# Designing a minibinder for a putative Tetrahymena DNA topoisomerase

The target is a putative DNA topoisomerase from Tetrahymena thermophila, possibly just one domain of it.

Target sequence: MKQQIKYYHQLEEFQNSSLQSHQVLHIDLSENEISDQGVLVLGSALENCTNLSNLTLCLVVNQIGDQGASALGFSLANCTNLSNLTLDFRGNEIGDQGALVLGFTLANCTNLSKLELYLGENQIHQSQQLKVKSKCLKSKRLVTFEICFY

Starting binder: MNKELVDLFLKFFNEEDFEDFTDAEEIKAAGLFVKVIIDNVLKNLSEKELKEVRKKARKFKKKLEKRLEETEDEKLRREYKRLIELLEEII

Predicted complex (target, then binder):
Amino acid sequence: MKQQIKYYHQLEEFQNSSLQSHQVLHIDLSENEISDQGVLVLGSALENCTNLSNLTLCLVVNQIGDQGASALGFSLANCTNLSNLTLDFRGNEIGDQGALVLGFTLANCTNLSKLELYLGENQIHQSQQLKVKSKCLKSKRLVTFEICFY
Amino acid sequence: MNKELVDLFLKFFNEEDFEDFTDAEEIKAAGLFVKVIIDNVLKNLSEKELKEVRKKARKFKKKLEKRLEETEDEKLRREYKRLIELLEEII
Repeated sequence: MKQQIKYYHQLEEFQNSSLQSHQVLHIDLSENEISDQGVLVLGSALENCTNLSNLTLCLVVNQIGDQGASALGFSLANCTNLSNLTLDFRGNEIGDQGALVLGFTLANCTNLSKLELYLGENQIHQSQQLKVKSKCLKSKRLVTFEICFY
Repeated sequence: MNKELVDLFLKFFNEEDFEDFTDAEEIKAAGLFVKVIIDNVLKNLSEKELKEVRKKARKFKKKLEKRLEETEDEKLRREYKRLIELLEEII
């Protein structure tokens, strides 16, 4: 079976696509002024991608805070066929609480086998970064898991 | 449809994982977790799923009330009170 990678660079174009047809997605919405509300729209659309197994989602340099990032985590956790996720939040407005909730949520998803999470250039204090990693790594889950704060 | 999200809620507040959530910033993070569930998850749950979530929220609230009674730090007490109030919105 061939797995065709589908690429999107605009939320509206992705949102209006044949959502159930996607198995391997690359969505790059970097520098699109995406807010927490925009991420909620994105998350809702992703939940309708019922056959999605691989997602690369680039949200670099937007306006996403703790509530948006955490809500997206829950949407992705509800993508029950999703096994490989790269999620790039660099250059947003995510704080210590959002990082912990997002990381915990994704690290404890039974469906994921690989997770790469990029959180550099946010509002996460260096003193909290090891705490966030430590709590996520205490999960007794068999998933490959990387969180990067740079 | 929402089984993974209910399982995440139940897991977040199990005894083994939550015992590591002890300082004010960690309790504030638990508040964010609950707030996101209230805003984005509860409306999509079945009656059976809601019953499970509410049962867990009631048990967890009792634990937090006990911690609040034993806590002298005012910053941490404030975060416990806020988390308890959020759980009451679920119950």

All structures and binding effects described here are computed, not measured.

## The binder's loops and two contact helices

What happens with tyrosine in place of Phe21, a binder loop residue lying against the target's Leu100 and Lys135?

Prediction: Computed binding is essentially unchanged, so the starting design stays. The tyrosine finds no lasting partner, while the binder's Leu32 and Phe33 gain contacts that may compensate.

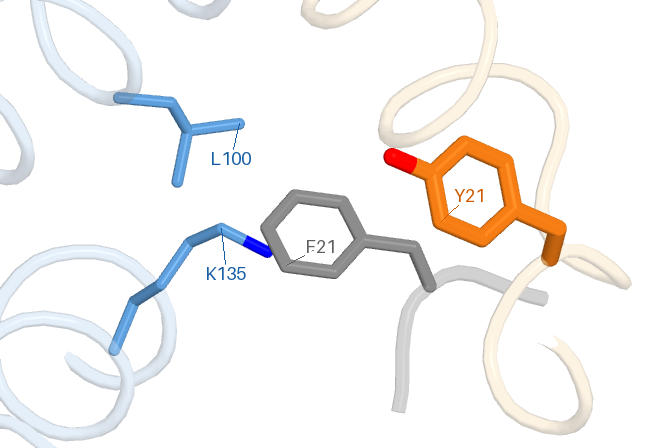
Tyrosine in place of Phe21 near the target's Leu100 and Lys135, with the old side chain gray, the new one orange and target residues blue. In every panel, a dashed line is a polar contact in that particular model; the text goes by what most predictions agree on, which may be fewer bonds.

In the binder's second helix, Glu26 forms salt bridges with the target's Lys131 and Lys135, and Val36 rests on its Ser70, Ala71 and Phe74. How does a design fare with isoleucine in place of Glu26 and glutamate in place of Val36?

Prediction: The pair is expected to hurt badly, and no reliable bound arrangement emerges. Lost charge pairing or a carboxylate pressed against a largely nonpolar patch could be responsible.

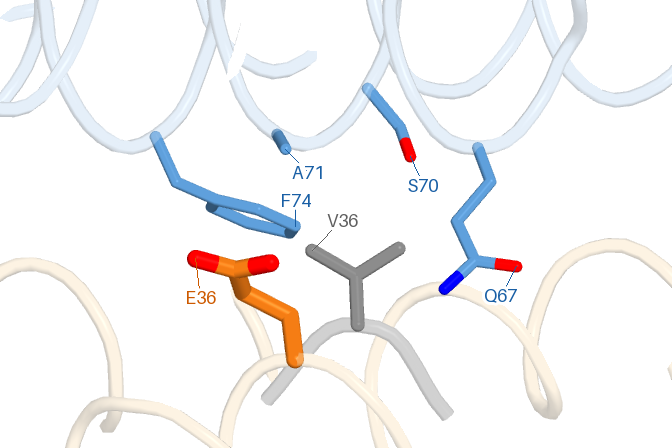
Glutamate in place of Val36, with the target's Gln67, Ser70, Ala71 and Phe74.

The binder's Met1 only grazes the target's Asn78. What is the effect of phenylalanine in place of Met1?

Prediction: The modelled interaction gets weaker. Phe1 makes a backbone hydrogen bond to Asn78, but the binder's distant Glu26 loses its salt bridge to the target's Lys131. The contacts offer no clear explanation.

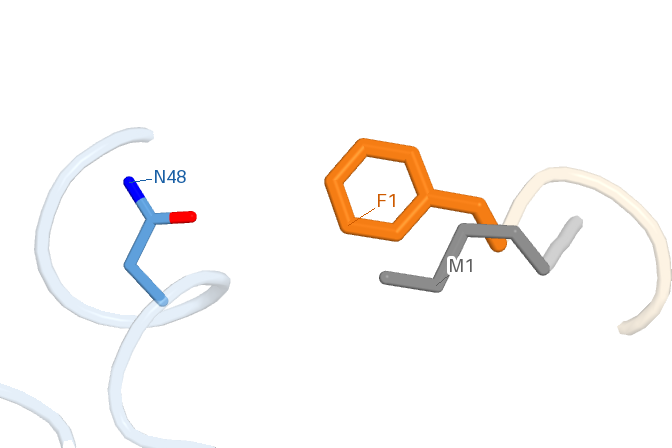
Phenylalanine in place of Met1, with the target's Asn48.

Glu4, in the binder's first helix, hydrogen bonds to the target's Thr110, while Phe33, in the second, meets the target's Phe74 and Val101. What follows from leucine in place of Glu4 and arginine in place of Phe33?

Prediction: Computed binding goes down sharply, and the binder cannot be placed with confidence. Burying arginine's charge among hydrophobic side chains is a plausible cause, though the leucine may contribute.

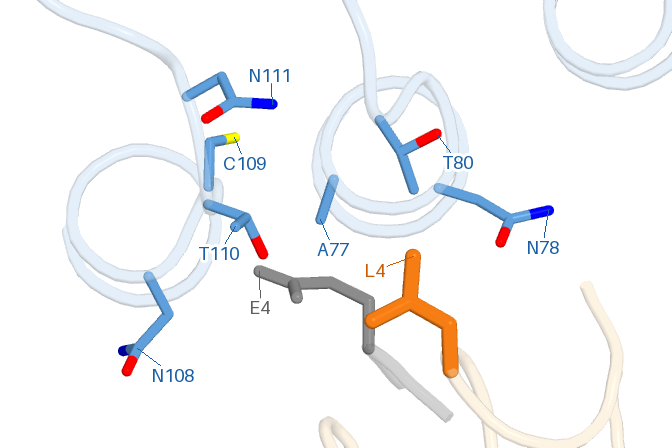
Leucine in place of Glu4, with target residues including Asn78, Thr80 and Thr110.

Lys28, in the binder's second helix, leans on the target's Gln97. What does aspartate in place of Lys28 do?

Prediction: This change is expected to hurt. Aspartate still touches Gln97, but the binder's Glu25 loses its hydrogen bond to that residue. Another negative charge near Glu25 and the target's Asp96 may unsettle this area.

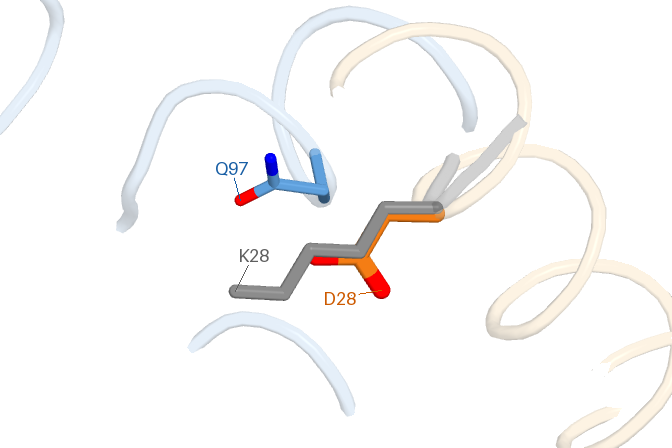
Aspartate in place of Lys28, beside the target's Gln97.

The binder's Phe21 contacts the target's Leu100 and Lys135, and its Phe33 contacts Phe74 and Val101. What if a design has tyrosine in place of Phe21 and lysine in place of Phe33?

Prediction: The modelled interaction gets much weaker, leaving no dependable structure of the complex. Since Tyr21 alone is neutral, suspicion falls on Lys33. Like arginine, it brings a charge to a hydrophobic surface.

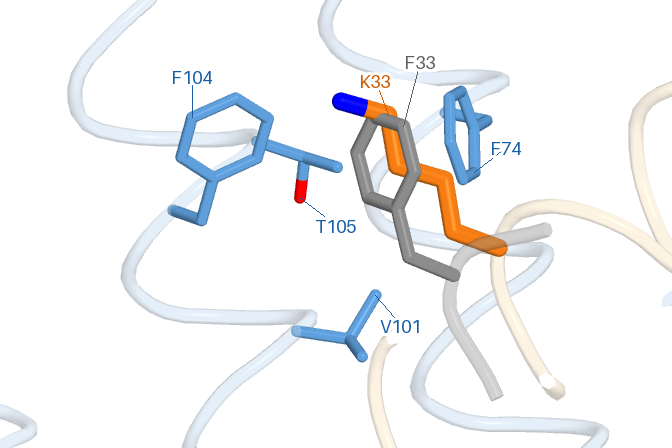
Lysine in place of Phe33, with the target's Phe74, Val101, Phe104 and Thr105.

Near the start of the binder's second helix, Glu25 hydrogen bonds to the target's Gln97 but sits close to the similarly charged Asp96. How does threonine in place of Glu25 compare?

Prediction: Computed binding holds about level, and the change is not kept. Threonine touches the target's Gln128 instead. Relief from repulsion may roughly offset the lost hydrogen bond.

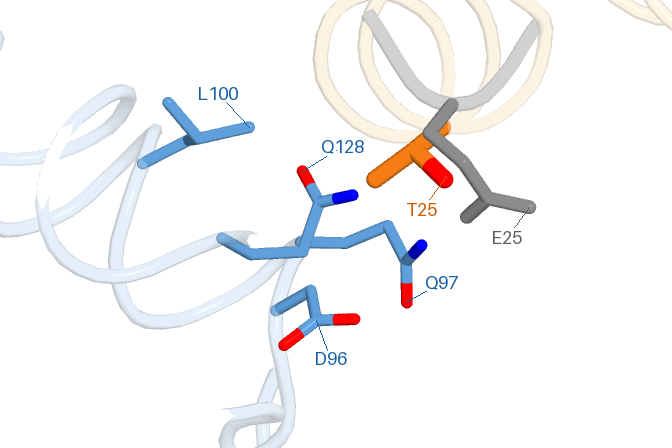
Threonine in place of Glu25, with the target's Asp96, Gln97, Leu100 and Gln128.

Leu32, in the same binder helix, nestles among the target's Asp66, Gln67, Gln97 and Val101. What comes of lysine in place of Leu32?

Prediction: On its own, this change is expected to hurt severely, and no convincing bound position is found. Although Asp66 offers an opposite charge, the site probably depends on leucine's branched, nonpolar shape and makes lysine costly to bury.

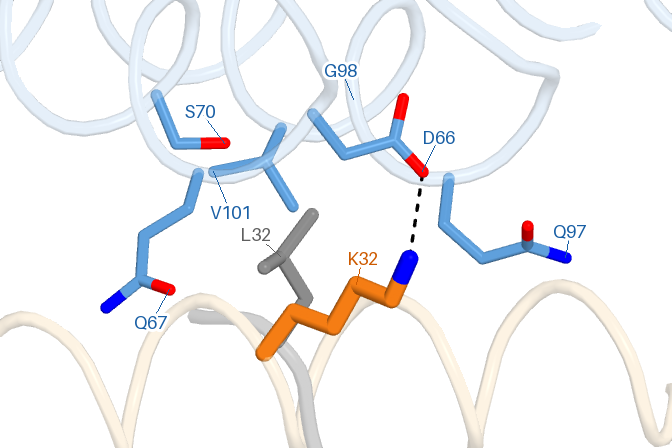
Lysine in place of Leu32, with target residues including Asp66, Gln67, Gln97 and Val101.

The binder's Glu4 bonds to the target's Thr110, and its Phe33 lies on Phe74 and Val101. What about serine in place of Glu4 with methionine in place of Phe33?

Prediction: The modelled interaction is about as strong as before, so the starting design remains the best so far. Serine hydrogen bonds to the target's Asn78, and methionine covers Phe74, Val101 and Phe104. Position 33 seems to need hydrophobic bulk more than an aromatic ring.

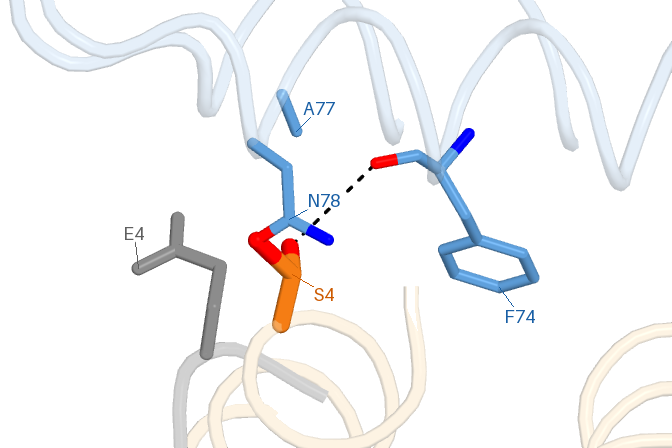
Serine in place of Glu4 near the target's Phe74, Ala77 and Asn78, with the old binder overlaid on the new pose.

## The far end of the second helix

The binder's Asn44 has no consistent contact with the target. What happens with lysine in place of Asn44?

Prediction: Computed binding goes up, making this the best design so far, and Lys44 is carried forward. It forms a salt bridge with the target's Glu47, probably because it supplies both the reach and the charge that asparagine lacks. The binder's Asn2 also gains a hydrogen bond to the target's Asn78, and its Val41 meets Phe74.

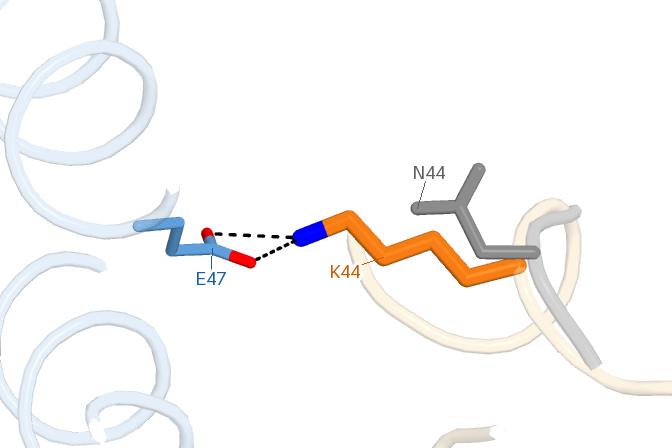
Lysine in place of Asn44, beside the target's Glu47.

## The first helix

Here the binder's Leu5 touches the target's Phe74 and Asn78, and its Phe12 touches Phe104. How do phenylalanine in place of Leu5 and serine in place of Phe12 work together?

Prediction: Computed binding goes down relative to the Lys44 design. Phe5 contacts the target's Ala77 and Asn78 but not Phe74, and the binder's Leu8 loses the target's Thr105 and Asn108. Ser12 still touches Phe104. The larger ring may displace the helix, or serine may cover too little surface.

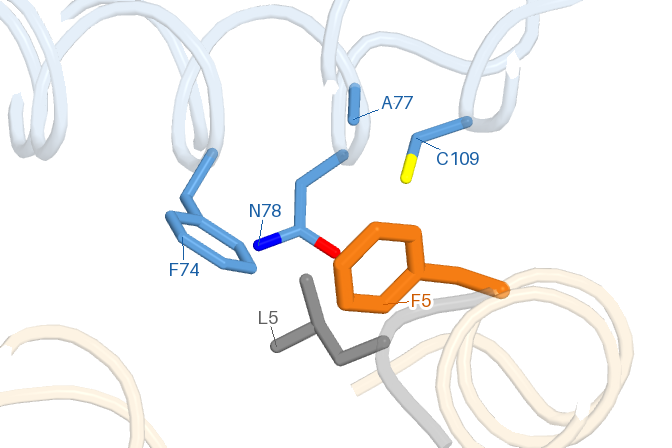
Phenylalanine in place of Leu5 near the target's Phe74, Ala77 and Asn78, with the old binder overlaid on the new pose.

What does alanine in place of Phe12 do alone, at the binder's contact with the target's Phe104?

Prediction: The modelled interaction gets weaker. Alanine still reaches Phe104, as does the binder's Phe33 now, but a methyl group presumably buries much less of the target's ring.

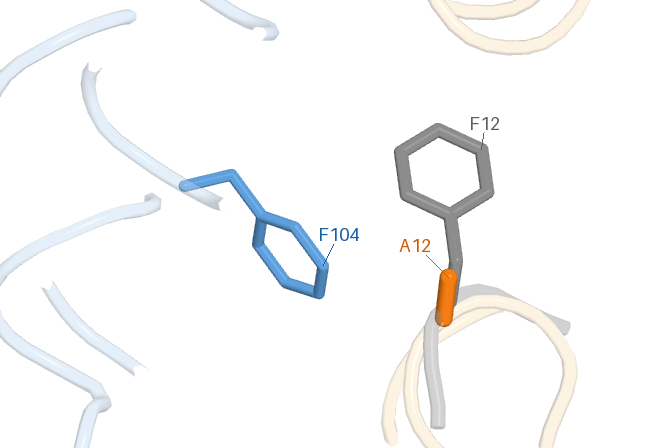
Alanine in place of Phe12, beside the target's Phe104.

The binder's Lys11 rests against the target's Asn108, next to the contact between Phe12 and Phe104. What results from alanine in place of Lys11 and arginine in place of Phe12?

Prediction: Together they are expected to help, and both join Lys44 in the best design so far. Ala11 just brushes Phe104 and Asn108, while Arg12 lies against Phe104. The binder's Asp20 and Phe21 give up contacts with the target's Lys135, and Asp20 also loses Lys138. Arginine's long chain and flat, charged tip may cover an aromatic ring as alanine and serine cannot, but neither change can be credited separately.

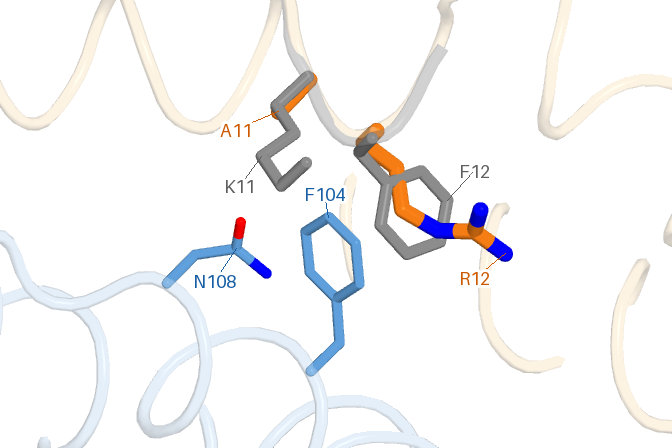
Alanine in place of Lys11 and arginine in place of Phe12, with the target's Phe104 and Asn108.

## Around the target's Phe74 and the interface rim

Ile37, in the binder's second helix, touches the target's Phe74. What is the effect of tyrosine in place of Ile37?

Prediction: The modelled interaction gets stronger, and Tyr37 is added to the best design so far. It keeps the Phe74 contact, while the binder's Val41 regains that partner and Val36 reaches the target's Gln67. A broad aromatic side chain probably fits against Phe74 better than isoleucine does.

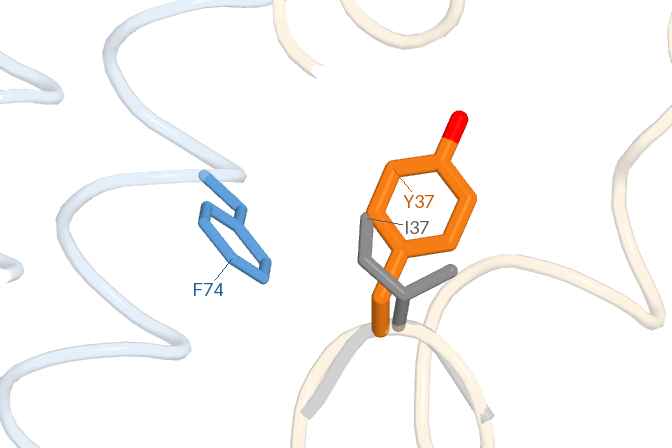
Tyrosine in place of Ile37, beside the target's Phe74.

The binder's Glu4 now touches the target's Thr80 as well as bonding to Thr110, while Glu19, in a binder loop, has no regular partner. What about proline in place of Glu4 and asparagine in place of Glu19?

Prediction: Computed binding barely moves, and neither change is adopted. Proline keeps the Thr80 contact without the hydrogen bond, and Asn19 stays unengaged. That bond appears dispensable, as the design with Ser4 also suggests.

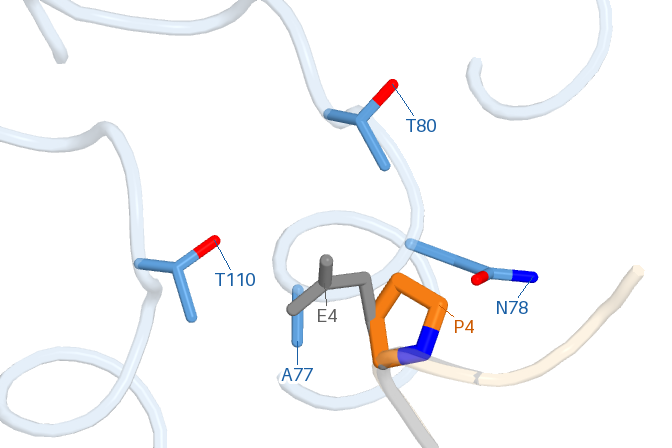
Proline in place of Glu4, with the target's Ala77, Asn78, Thr80 and Thr110.

The binder's Tyr37 sits against the target's Phe74. How does phenylalanine in place of Tyr37 compare?

Prediction: It is expected to make little difference, so tyrosine stays. Phenylalanine also contacts Phe74, suggesting that the ring matters more than the hydroxyl.

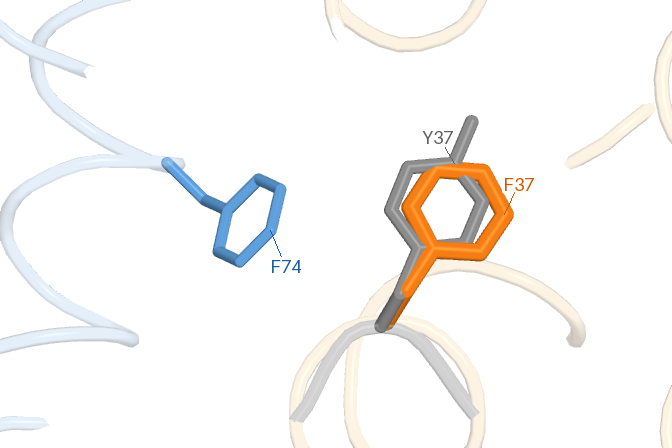
Phenylalanine in place of Tyr37, beside the target's Phe74.

The binder's Lys28 contacts the target's Gln97, and its Val36 fits among Gln67, Ser70, Ala71 and Phe74. What follows from glutamine in place of Lys28 and aspartate in place of Val36?

Prediction: Computed binding goes down steeply. Gln28 hydrogen bonds to Gln97 and Asp36 to Ser70, but position 36 loses Gln67 and Ala71. The new bonds probably cannot repay the cost of burying a carboxylate. This fits the design with Glu36, although neither acid is tested alone.

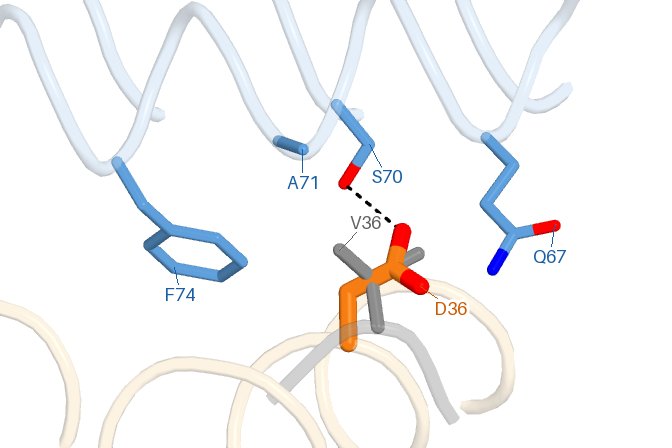
Aspartate in place of Val36, with the target's Gln67, Ser70, Ala71 and Phe74.

Asn14 lies in a binder loop without a persistent target contact. What does serine in place of Asn14 do?

Prediction: The modelled interaction stays much the same, and the change is left out. Serine does not engage the target either, which likely explains the indifference.

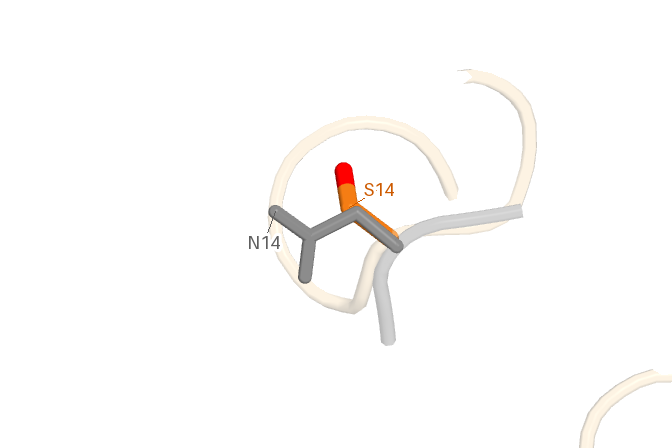
Serine in place of Asn14, with no target residue close enough to show.

## What this target wants from a binder

The best design overall carries Ala11, Arg12, Tyr37 and Lys44. Its computed binding is far stronger than that of the starting design, and its interface is predicted with confidence.

Final binder: MNKELVDLFLARFNEEDFEDFTDAEEIKAAGLFVKVYIDNVLKKLSEKELKEVRKKARKFKKKLEKRLEETEDEKLRREYKRLIELLEEII

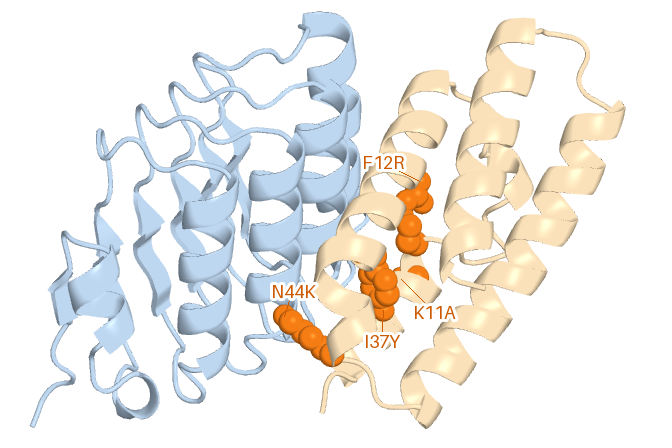
The whole final complex, with the target pale blue, the binder pale orange and side chains that differ from the start as orange spheres.

The predictions favor a hydrophobic core built around the target's Phe74, Val101 and Phe104. The binder's Leu5 and Leu8 cover it from one helix, and Leu32, Phe33, Val36, Tyr37 and Val41 from the other. The favored side chains are leucine at 32, a large nonpolar one such as phenylalanine or methionine at 33, a compact nonpolar one at 36 and an aromatic ring at 37. Position 12 appears to need size against Phe104, supplied by phenylalanine or, alongside Ala11, arginine.

Around that core, the predictions favor complementary charges. The clearest case is the binder's Lys44 opposite the target's Glu47, and the final model also pairs the binder's Asp23 and Glu26 with the target's Lys131 and Lys135. Binder positions 4, 14, 19, 21 and 25 tolerate at least some substitutions with little predicted effect.

Above all, the predictions argue against charge at binder positions 32, 33 and 36: every design that puts it there suffers a large computed loss, though only Lys32 is tested alone. They also disfavor aspartate at 28, phenylalanine at 1 and a small side chain at 12.